# Side-chain changes in a minibinder against an Alba-like domain protein

Target, a DNA/RNA-binding Alba-like domain-containing protein from Zygosaccharomyces: MSTVEYRNNETGLQLSNYSECLKFIQEHVVPDMLTGSIPNHEMSYRKVTKNDSIRRMIDRLQSESTPTICVFSYGPHIQKMLSILEIYTKTMYKENKSVKLHQWNKLNWFVNKVESCNELIHTRRRVPILVVIIERDDDQQTSKVQLESKGFTRQS

Starting binder, 93 residues: EEEEEEEEEEEEFKAYVKEFKEAYSGNRDEAMEAFEKFLKKFGLPPDSDSIEYLFEILAEFFGPDSEEFFEEFFEDFYDNVDEIREALEEVLQ

In silico complex, binder last:
Amino acid sequence: MSTVEYRNNETGLQLSNYSECLKFIQEHVVPDMLTGSIPNHEMSYRKVTKNDSIRRMIDRLQSESTPTICVFSYGPHIQKMLSILEIYTKTMYKENKSVKLHQWNKLNWFVNKVESCNELIHTRRRVPILVVIIERDDDQQTSKVQLESKGFTRQS
Amino acid sequence: EEEEEEEEEEEEFKAYVKEFKEAYSGNRDEAMEAFEKFLKKFGLPPDSDSIEYLFEILAEFFGPDSEEFFEEFFEDFYDNVDEIREALEEVLQ
């Protein structure tokens, strides 16, 4: 039996329910991490699961009209997400060698509590949540958004 | 021929995962080298910032007692390796 917590509160989630976990991340985790600093109309959101097609996700990322894209995933889905982001970056650079993409990463986590069958042993395991902010065309955004002050680490 | 080649790749994959898990519990630099060796063998770019960041996530979140989750994480990666390779080849051409 397991229970999933976020910030010490039970969520009612099942980790195997990708849709509900990703909805929770978009509605609660991302806003907590950004503290409402980024204008909503300038950001698009992209959920990633391990079942997503790389090509389709690249196409979706390229078609986004906003200057900022928030991409996020958790647990086993993170590998697919990072692969997609790597290939996306290379695709954008191949199409325009002058493009500047800035990628900002921040980790958060769910806590999964698993009880033994006799309730004498409890395990608590952190399940990573990765939130990535991609800024595509604003060289001055760091002074206005200040992602570093919110704990994001610049990858590129 | 394809069946035999697939068995060799699966055995190699399992060997690299075992090597990584052993190094991971004792030496971060050795675990990083094992992960890069795995990436190079399967035709993936070992110096990718995104993939190296994946290693940092593994190092931060998974200890020696996370073996089952760790195996699932790499199995999902292995299941996607052909799709990743094809997409990279398309971009790099």
């Amino acid at each position: 039996m397991s229970t999933v917590e976020y910030r010490n509160n039970e969520t009612g989630l099942q980790l195997s329910n990708y849709s509900e976990c990703l909805k929770f991340i978009q509605e609660h985790v991302v806003p907590d991490m950004l503290t409402g600093s980024i204008p909503n109309h300038e950001m698009s959101y992209r959920k990633v699961t391990k079942n997503d097609s790389i090509r389709r996700m690249i196409d979706r990322l390229q078609s986004e009209s906003t200057p900022t894209i928030c991409v996020f995933s958790y647990g086993p889905h993170i590998q697919k997400m990072l692969s997609i982001l790597e290939i996306y970056t290379k695709t954008m650079y191949k199409e325009n060698k002058s493009v500047k993409l800035h990628q900002w990463n921040k980790l958060n986590w769910f806590v999964n509590k698993v009880e033994s069958c006799n309730e004498l042993i409890h395990t608590r395991r952190r399940v990573p949540i990765l939130v990535v902010i991609i800024e595509r065309d604003d060289d001055q955004q760091t002074s206005k958004v200040q992602l570093e002050s919110k704990g994001f680490t610049r990858q590129s | 021929e394809e069946e035999e080649e697939e068995e060799e790749e699966e055995e190699e994959f399992k060997a690299y995962v075992k090597e990584f898990k052993e190094a991971y519990s004792g030496n971060r630099d050795e675990a990083m080298e094992a992960f890069e060796k795995f990436l190079k063998k399967f035709g993936l770019p070992p110096d990718s910032d995104s993939i190296e960041y994946l290693f940092e996530i593994l190092a931060e979140f998974f200890g020696p007692d996370s073996e089952e989750f760790f195996e699932e994480f790499f199995e999902d990666f292995y299941d996607n390796v052909d799709e990743i390779r094809e997409a990279l080849e398309e971009v790099l051409q």

The site spanned the target's helices and neighbouring strands. Binder helix 3 laid I57 and F61 against target strand residue L107, while helix 4 ran along target Q79, K80, S83, I87 and K90.

Nothing was measured experimentally; all structures and binding effects are computational predictions. Each trial changed the reference, the best design up to that point. All changes are in the binder.

## Trial 1: Y53F, L88E, Q93W

With Y53F, L88E and Q93W, predicted affinity fell far below the starting design's. No reliable pose emerged. L88 in helix 4 had rested on target I87 and K90, so glutamate may have suited this partly nonpolar patch poorly. Y53 had contacted target N105, while Q93 only grazed K94. The starting design remained the reference.

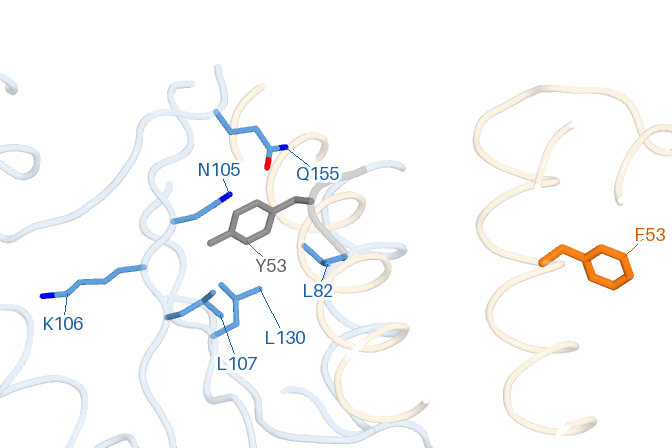
Y53F overlaid on the earlier pose near target N105, L107 and L130, with the old side chain gray, the new one orange and target residues blue. Throughout, dashed lines are the polar contacts of just the one model drawn; some don't hold up in repeat predictions, and the text doesn't count them.

## Trial 2: P46F, D76V, L88F

Compared with the reference, the binder carrying P46F, D76V and L88F showed a large predicted gain in affinity. Loop residue P46 had lacked a steady partner, whereas F46 lay against target S83 and E86. In helix 4, V76 settled against target K50, P76 and Q79, which aspartate had only brushed. F88 kept target I87 and K90 and added E86.

Nonpolar groups can pack along the carbon stems of polar side chains, which may explain the gain, though no change was isolated. All three were carried forward as the new reference.

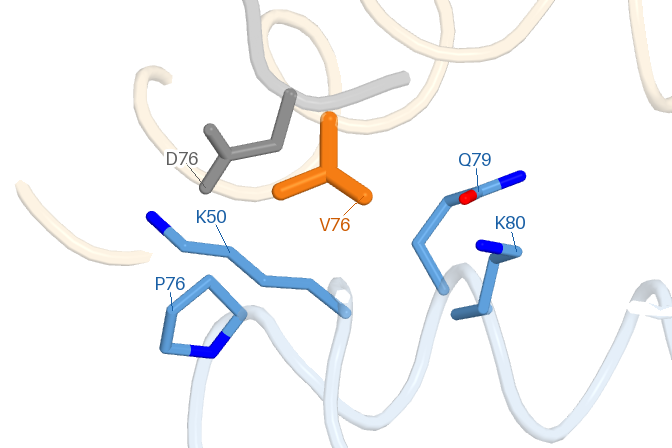
D76V beside target K50, P76, Q79 and K80.

## Trial 3: E72K, E83A, I84L

Introduced together, E72K, E83A and I84L were predicted to impair binding severely. The complex could not be modelled with confidence. E83 in helix 4 had hydrogen-bonded to the target I54 backbone and formed a salt bridge with K80; alanine can do neither. The other changes altered side chains touching target P76, I54 and S83. The reference stood.

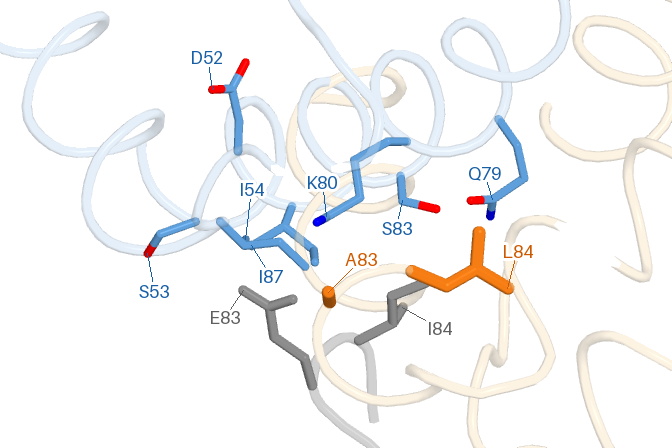
E83A and I84L overlaid on the earlier pose near target I54, K80 and S83.

## Trial 4: F46M, L54K, F77Y

The F46M, L54K, F77Y variant was computed to be affinity-lowering. M46 kept target E86 but lost S83. K54 in helix 3 gained packing with target L82 and a salt bridge to E86, while Y77 still met Q79. Binder D47 lost its backbone hydrogen bond to target E86, and such losses may have outweighed the new charge pair. None was kept.

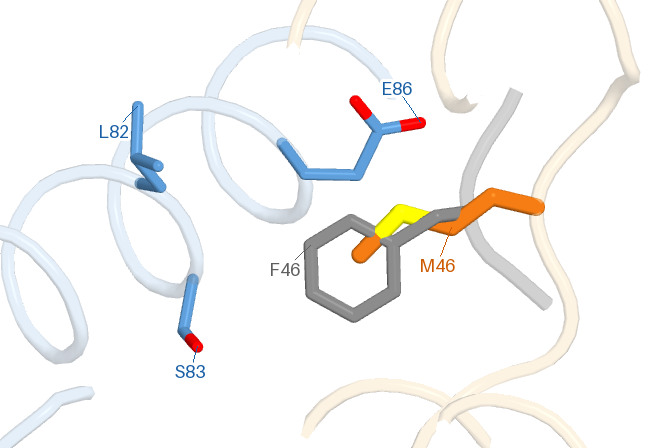
F46M beside target L82, S83 and E86.

## Trial 5: E12L, F46L, V76D

In silico, affinity declined sharply with E12L, F46L and V76D. Position 12 in helix 1 had no stable target contact either way. L46 lost target S83, and the restored D76 left K50 and only skimmed P76 and Q79. Thinner packing at both positions was a plausible cause. The reference was unchanged.

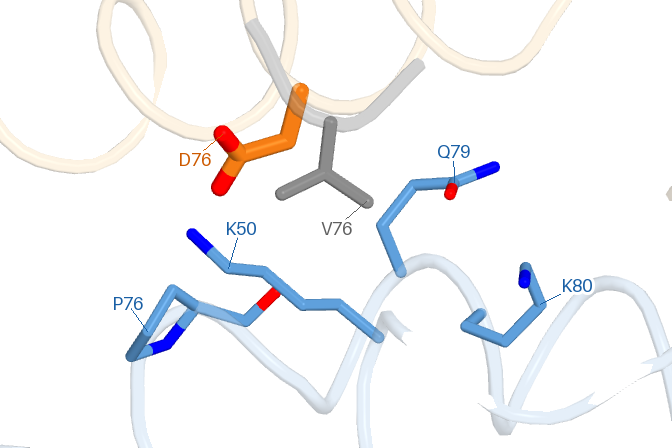
V76D beside target K50, P76, Q79 and K80.

## Trial 6: S66R, V76A, E83P

Relative to the reference, S66R, V76A and E83P brought a large predicted loss of affinity. The binder's placement was uncertain. Alanine offered less surface than valine for target K50, P76 and Q79. Proline removed the E83 carboxylate and could distort helix 4. S66 had lacked a steady partner. The variant was dropped.

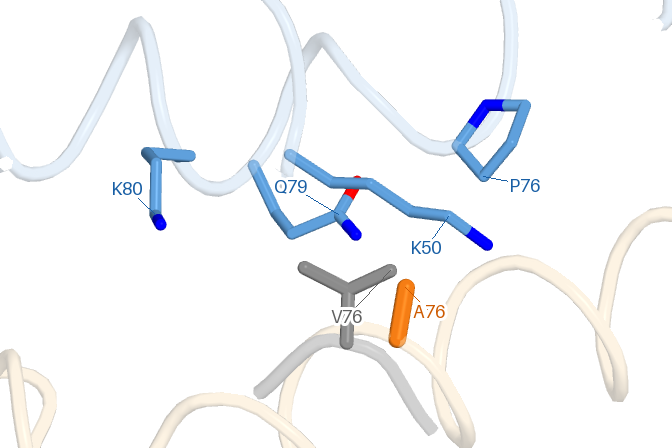
V76A with target K50, P76, Q79 and K80.

## Trial 7: F61L, N80W, E83W

F61L, N80W and E83W were predicted to weaken binding greatly. No dependable pose resulted. F61 had covered target L107, W109, R126 and P128. Binder N80 and E83 had both made polar bonds to target K80, which two bulky tryptophans probably could not replace. The reference held.

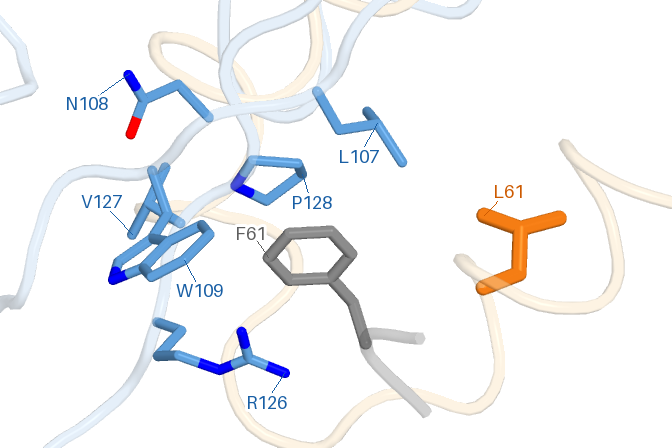
F61L overlaid on the earlier pose near target L107, W109, R126 and P128.

## Trial 8: F46N, D65Y, A87F

Prediction classed the F46N, D65Y, A87F variant as strongly affinity-lowering. Its binding mode was unresolved. A87 in helix 4 had sat against target I87, where a ring may not fit. Asparagine removed the loop's aromatic surface, and D65 had made a backbone hydrogen bond with target R125. All three were discarded.

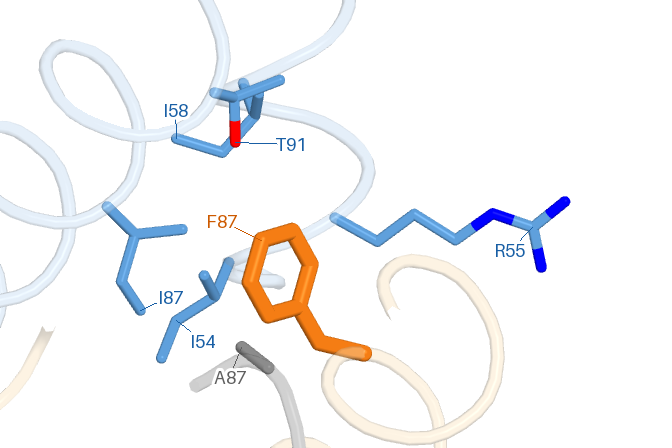
A87F with target I54, I58, I87 and T91.

## Trial 9: F61W, N80V, E83K

With F61W, N80V and E83K, computed affinity dropped far below the reference's. No convincing complex formed in the model. K83 would put positive charge near target K80, and valine lacks the hydrogen-bonding amide of N80. Tryptophan might also crowd the target's strands. The reference stayed.

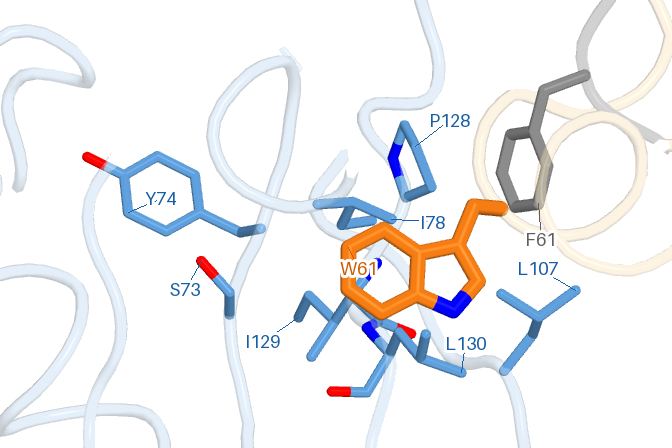
F61W overlaid on the earlier pose near target I78, L107, P128 and L130.

## Trial 10: F46V, I84V, E90N

Against the reference, the binder carrying F46V, I84V and E90N showed a large modelled loss of affinity. Its pose was unreliable. The valines shortened side chains that had met target S83 and E86 (from F46) and I54 and S83 (from I84). Neutral asparagine could not keep E90's salt bridge to target R55. Any of these might have contributed, and none was kept.

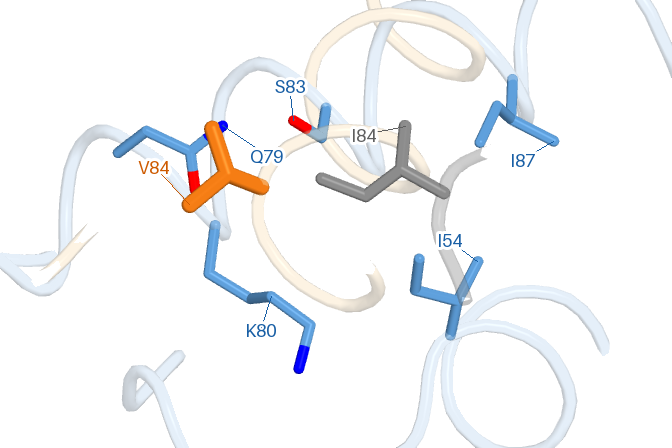
I84V overlaid on the earlier pose near target I54, S83 and I87.

## Trial 11: E60Q, E72W, F73L

Once introduced, E60Q, E72W and F73L impaired predicted binding. Q60 retained the backbone hydrogen bond to target R126 but lost the salt bridge. W72 added target G75 to its P76 contact. F73 had spanned target I78, Q79 and L82, whereas leucine hardly reached Q79, so helix 4 may have lost more packing than it gained. The reference stood.

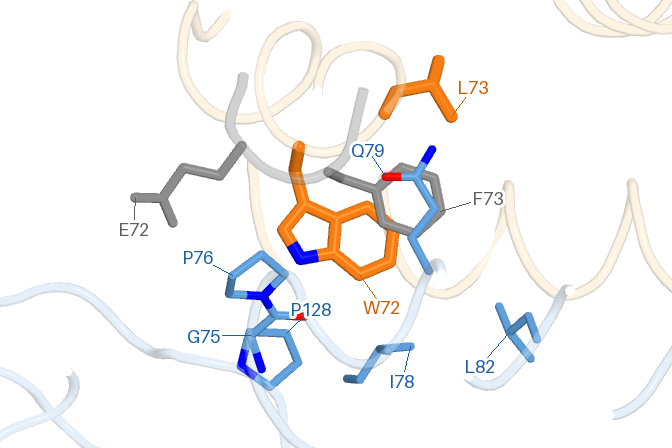
E72W and F73L beside target G75, P76, I78, Q79 and L82.

## Trial 12: P45G, D49E, F61M

The P45G, D49E, F61M variant was computed to be affinity-enhancing. M61 kept target L107 and W109, gave up packing with R126 and P128, and made a backbone hydrogen bond to R126. G45 stayed peripheral, and E49 lost a faint contact with target Q155.

Binder F46 and I51 gained target L82, while D47 lost both an unfavorable approach to E86 and a salt bridge to K90. Flexible methionine and glycine may have let the binder reseat, but the credit could not be divided. This became the reference.

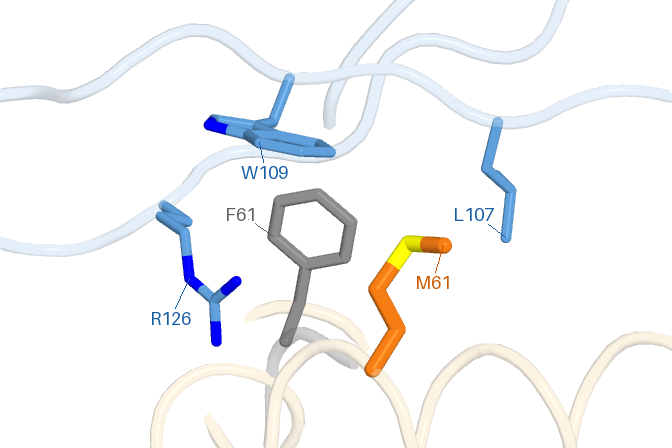
F61M beside target L107, W109 and R126, with the old binder overlaid on the new pose.

## Trial 13: E60K, E89K, V91L

In silico, affinity declined with E60K, E89K and V91L. Position 60, by now without a steady partner, reached target L107 as lysine; position 89 stayed free. L91 traded target K90 and T91 for I58 and I87. Binder F46 lost target L82 and S83, and D47 again neared the like-charged E86, which may explain the decline. The changes were dropped.

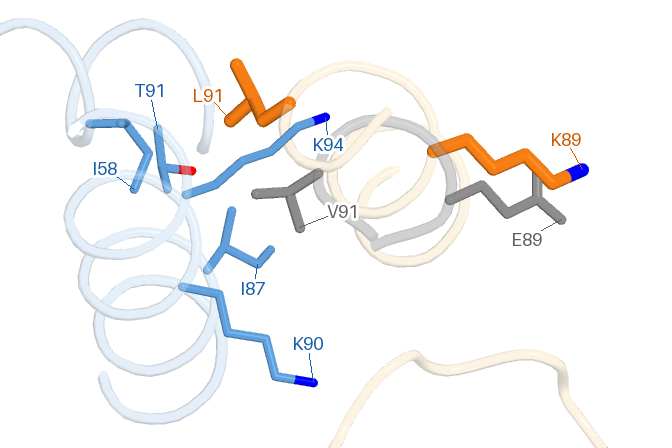
V91L and E89K with target I58, I87, K90, T91 and K94.

## Trial 14: F46L, L54A, E72K

Compared with the reference, F46L, L54A and E72K gave a large predicted loss of affinity. The model found no trustworthy pose. L54 had bridged target L82, L107 and L130, a hydrophobic patch that alanine would probably leave underfilled. The ring at 46 was also removed, and the charge beside target P76 reversed. The reference held.

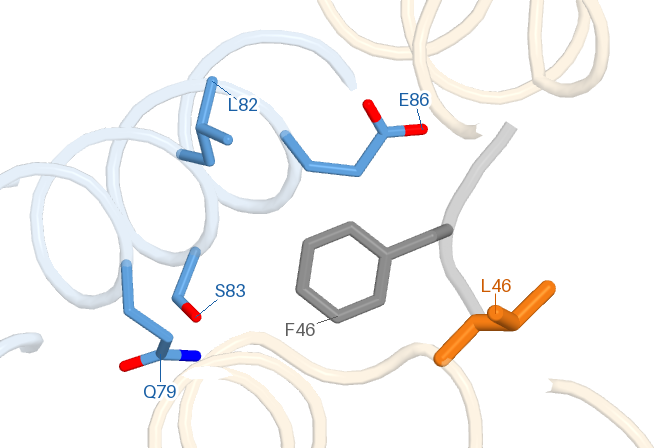
F46L overlaid on the earlier pose near target L82, S83 and E86.

## Trial 15: M61Y, E68V, E83F

Together, M61Y, E68V and E83F were predicted to impair binding severely. The pose was again uncertain. Valine and phenylalanine could not sustain the salt bridges from E68 to target R125 and from E83 to K80. Tyrosine added a rigid ring and a hydroxyl near target L107. None was carried forward.

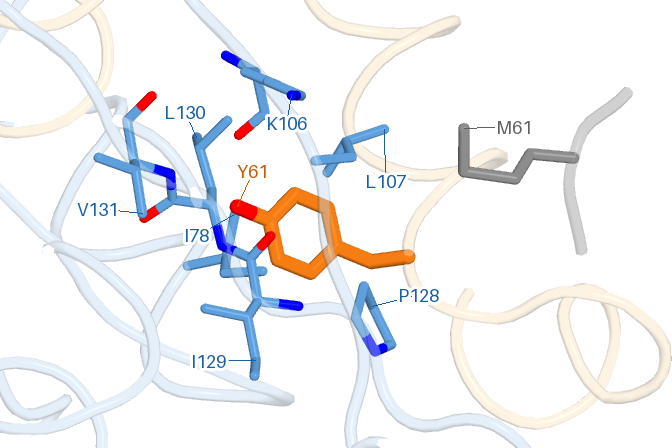
M61Y overlaid on the earlier pose near target L107, P128 and L130.

## The resulting design

The best design came from trial 12 and carried P45G, P46F, D49E, F61M, D76V and L88F. It had a confidently modelled interface and was predicted to bind far better than the start.

Final binder: EEEEEEEEEEEEFKAYVKEFKEAYSGNRDEAMEAFEKFLKKFGLGFDSESIEYLFEILAEMFGPDSEEFFEEFFEVFYDNVDEIREAFEEVLQ

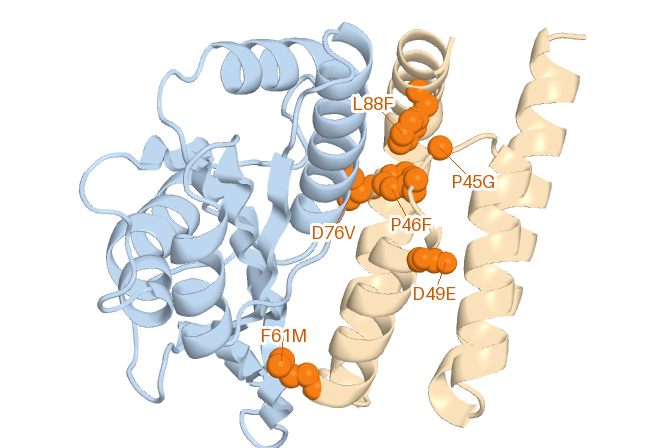
The whole final complex, with the target pale blue, the binder pale orange and side chains differing from the start as orange spheres.

## What the predictions favor for this target

Because changes came in groups, these preferences are inferences. Against the target's helices, the predictions favor phenylalanine at binder positions 46, 73 and 88, valine at 76, isoleucine at 84 and a small residue at 87. Against the strands, they favor a nonpolar helix 3 face of L54, I57, L58, M61 and F62, covering target L107, W109, P128 and L130. Methionine at 61 appeared in an improved design, while leucine, tryptophan and tyrosine appeared only in much poorer ones.

Around this core, they favor acids facing the target's basic residues: binder E83 with K80, E90 with R55, E68 with R125 and D65 with R126, supported by N80's hydrogen bond to K80.

They argue against replacing E83 or F46, since every variant that did so had lower predicted affinity. Also best avoided are smaller side chains at 54, 73 and 76, bulk at 87, and negative charge at 76 or 88.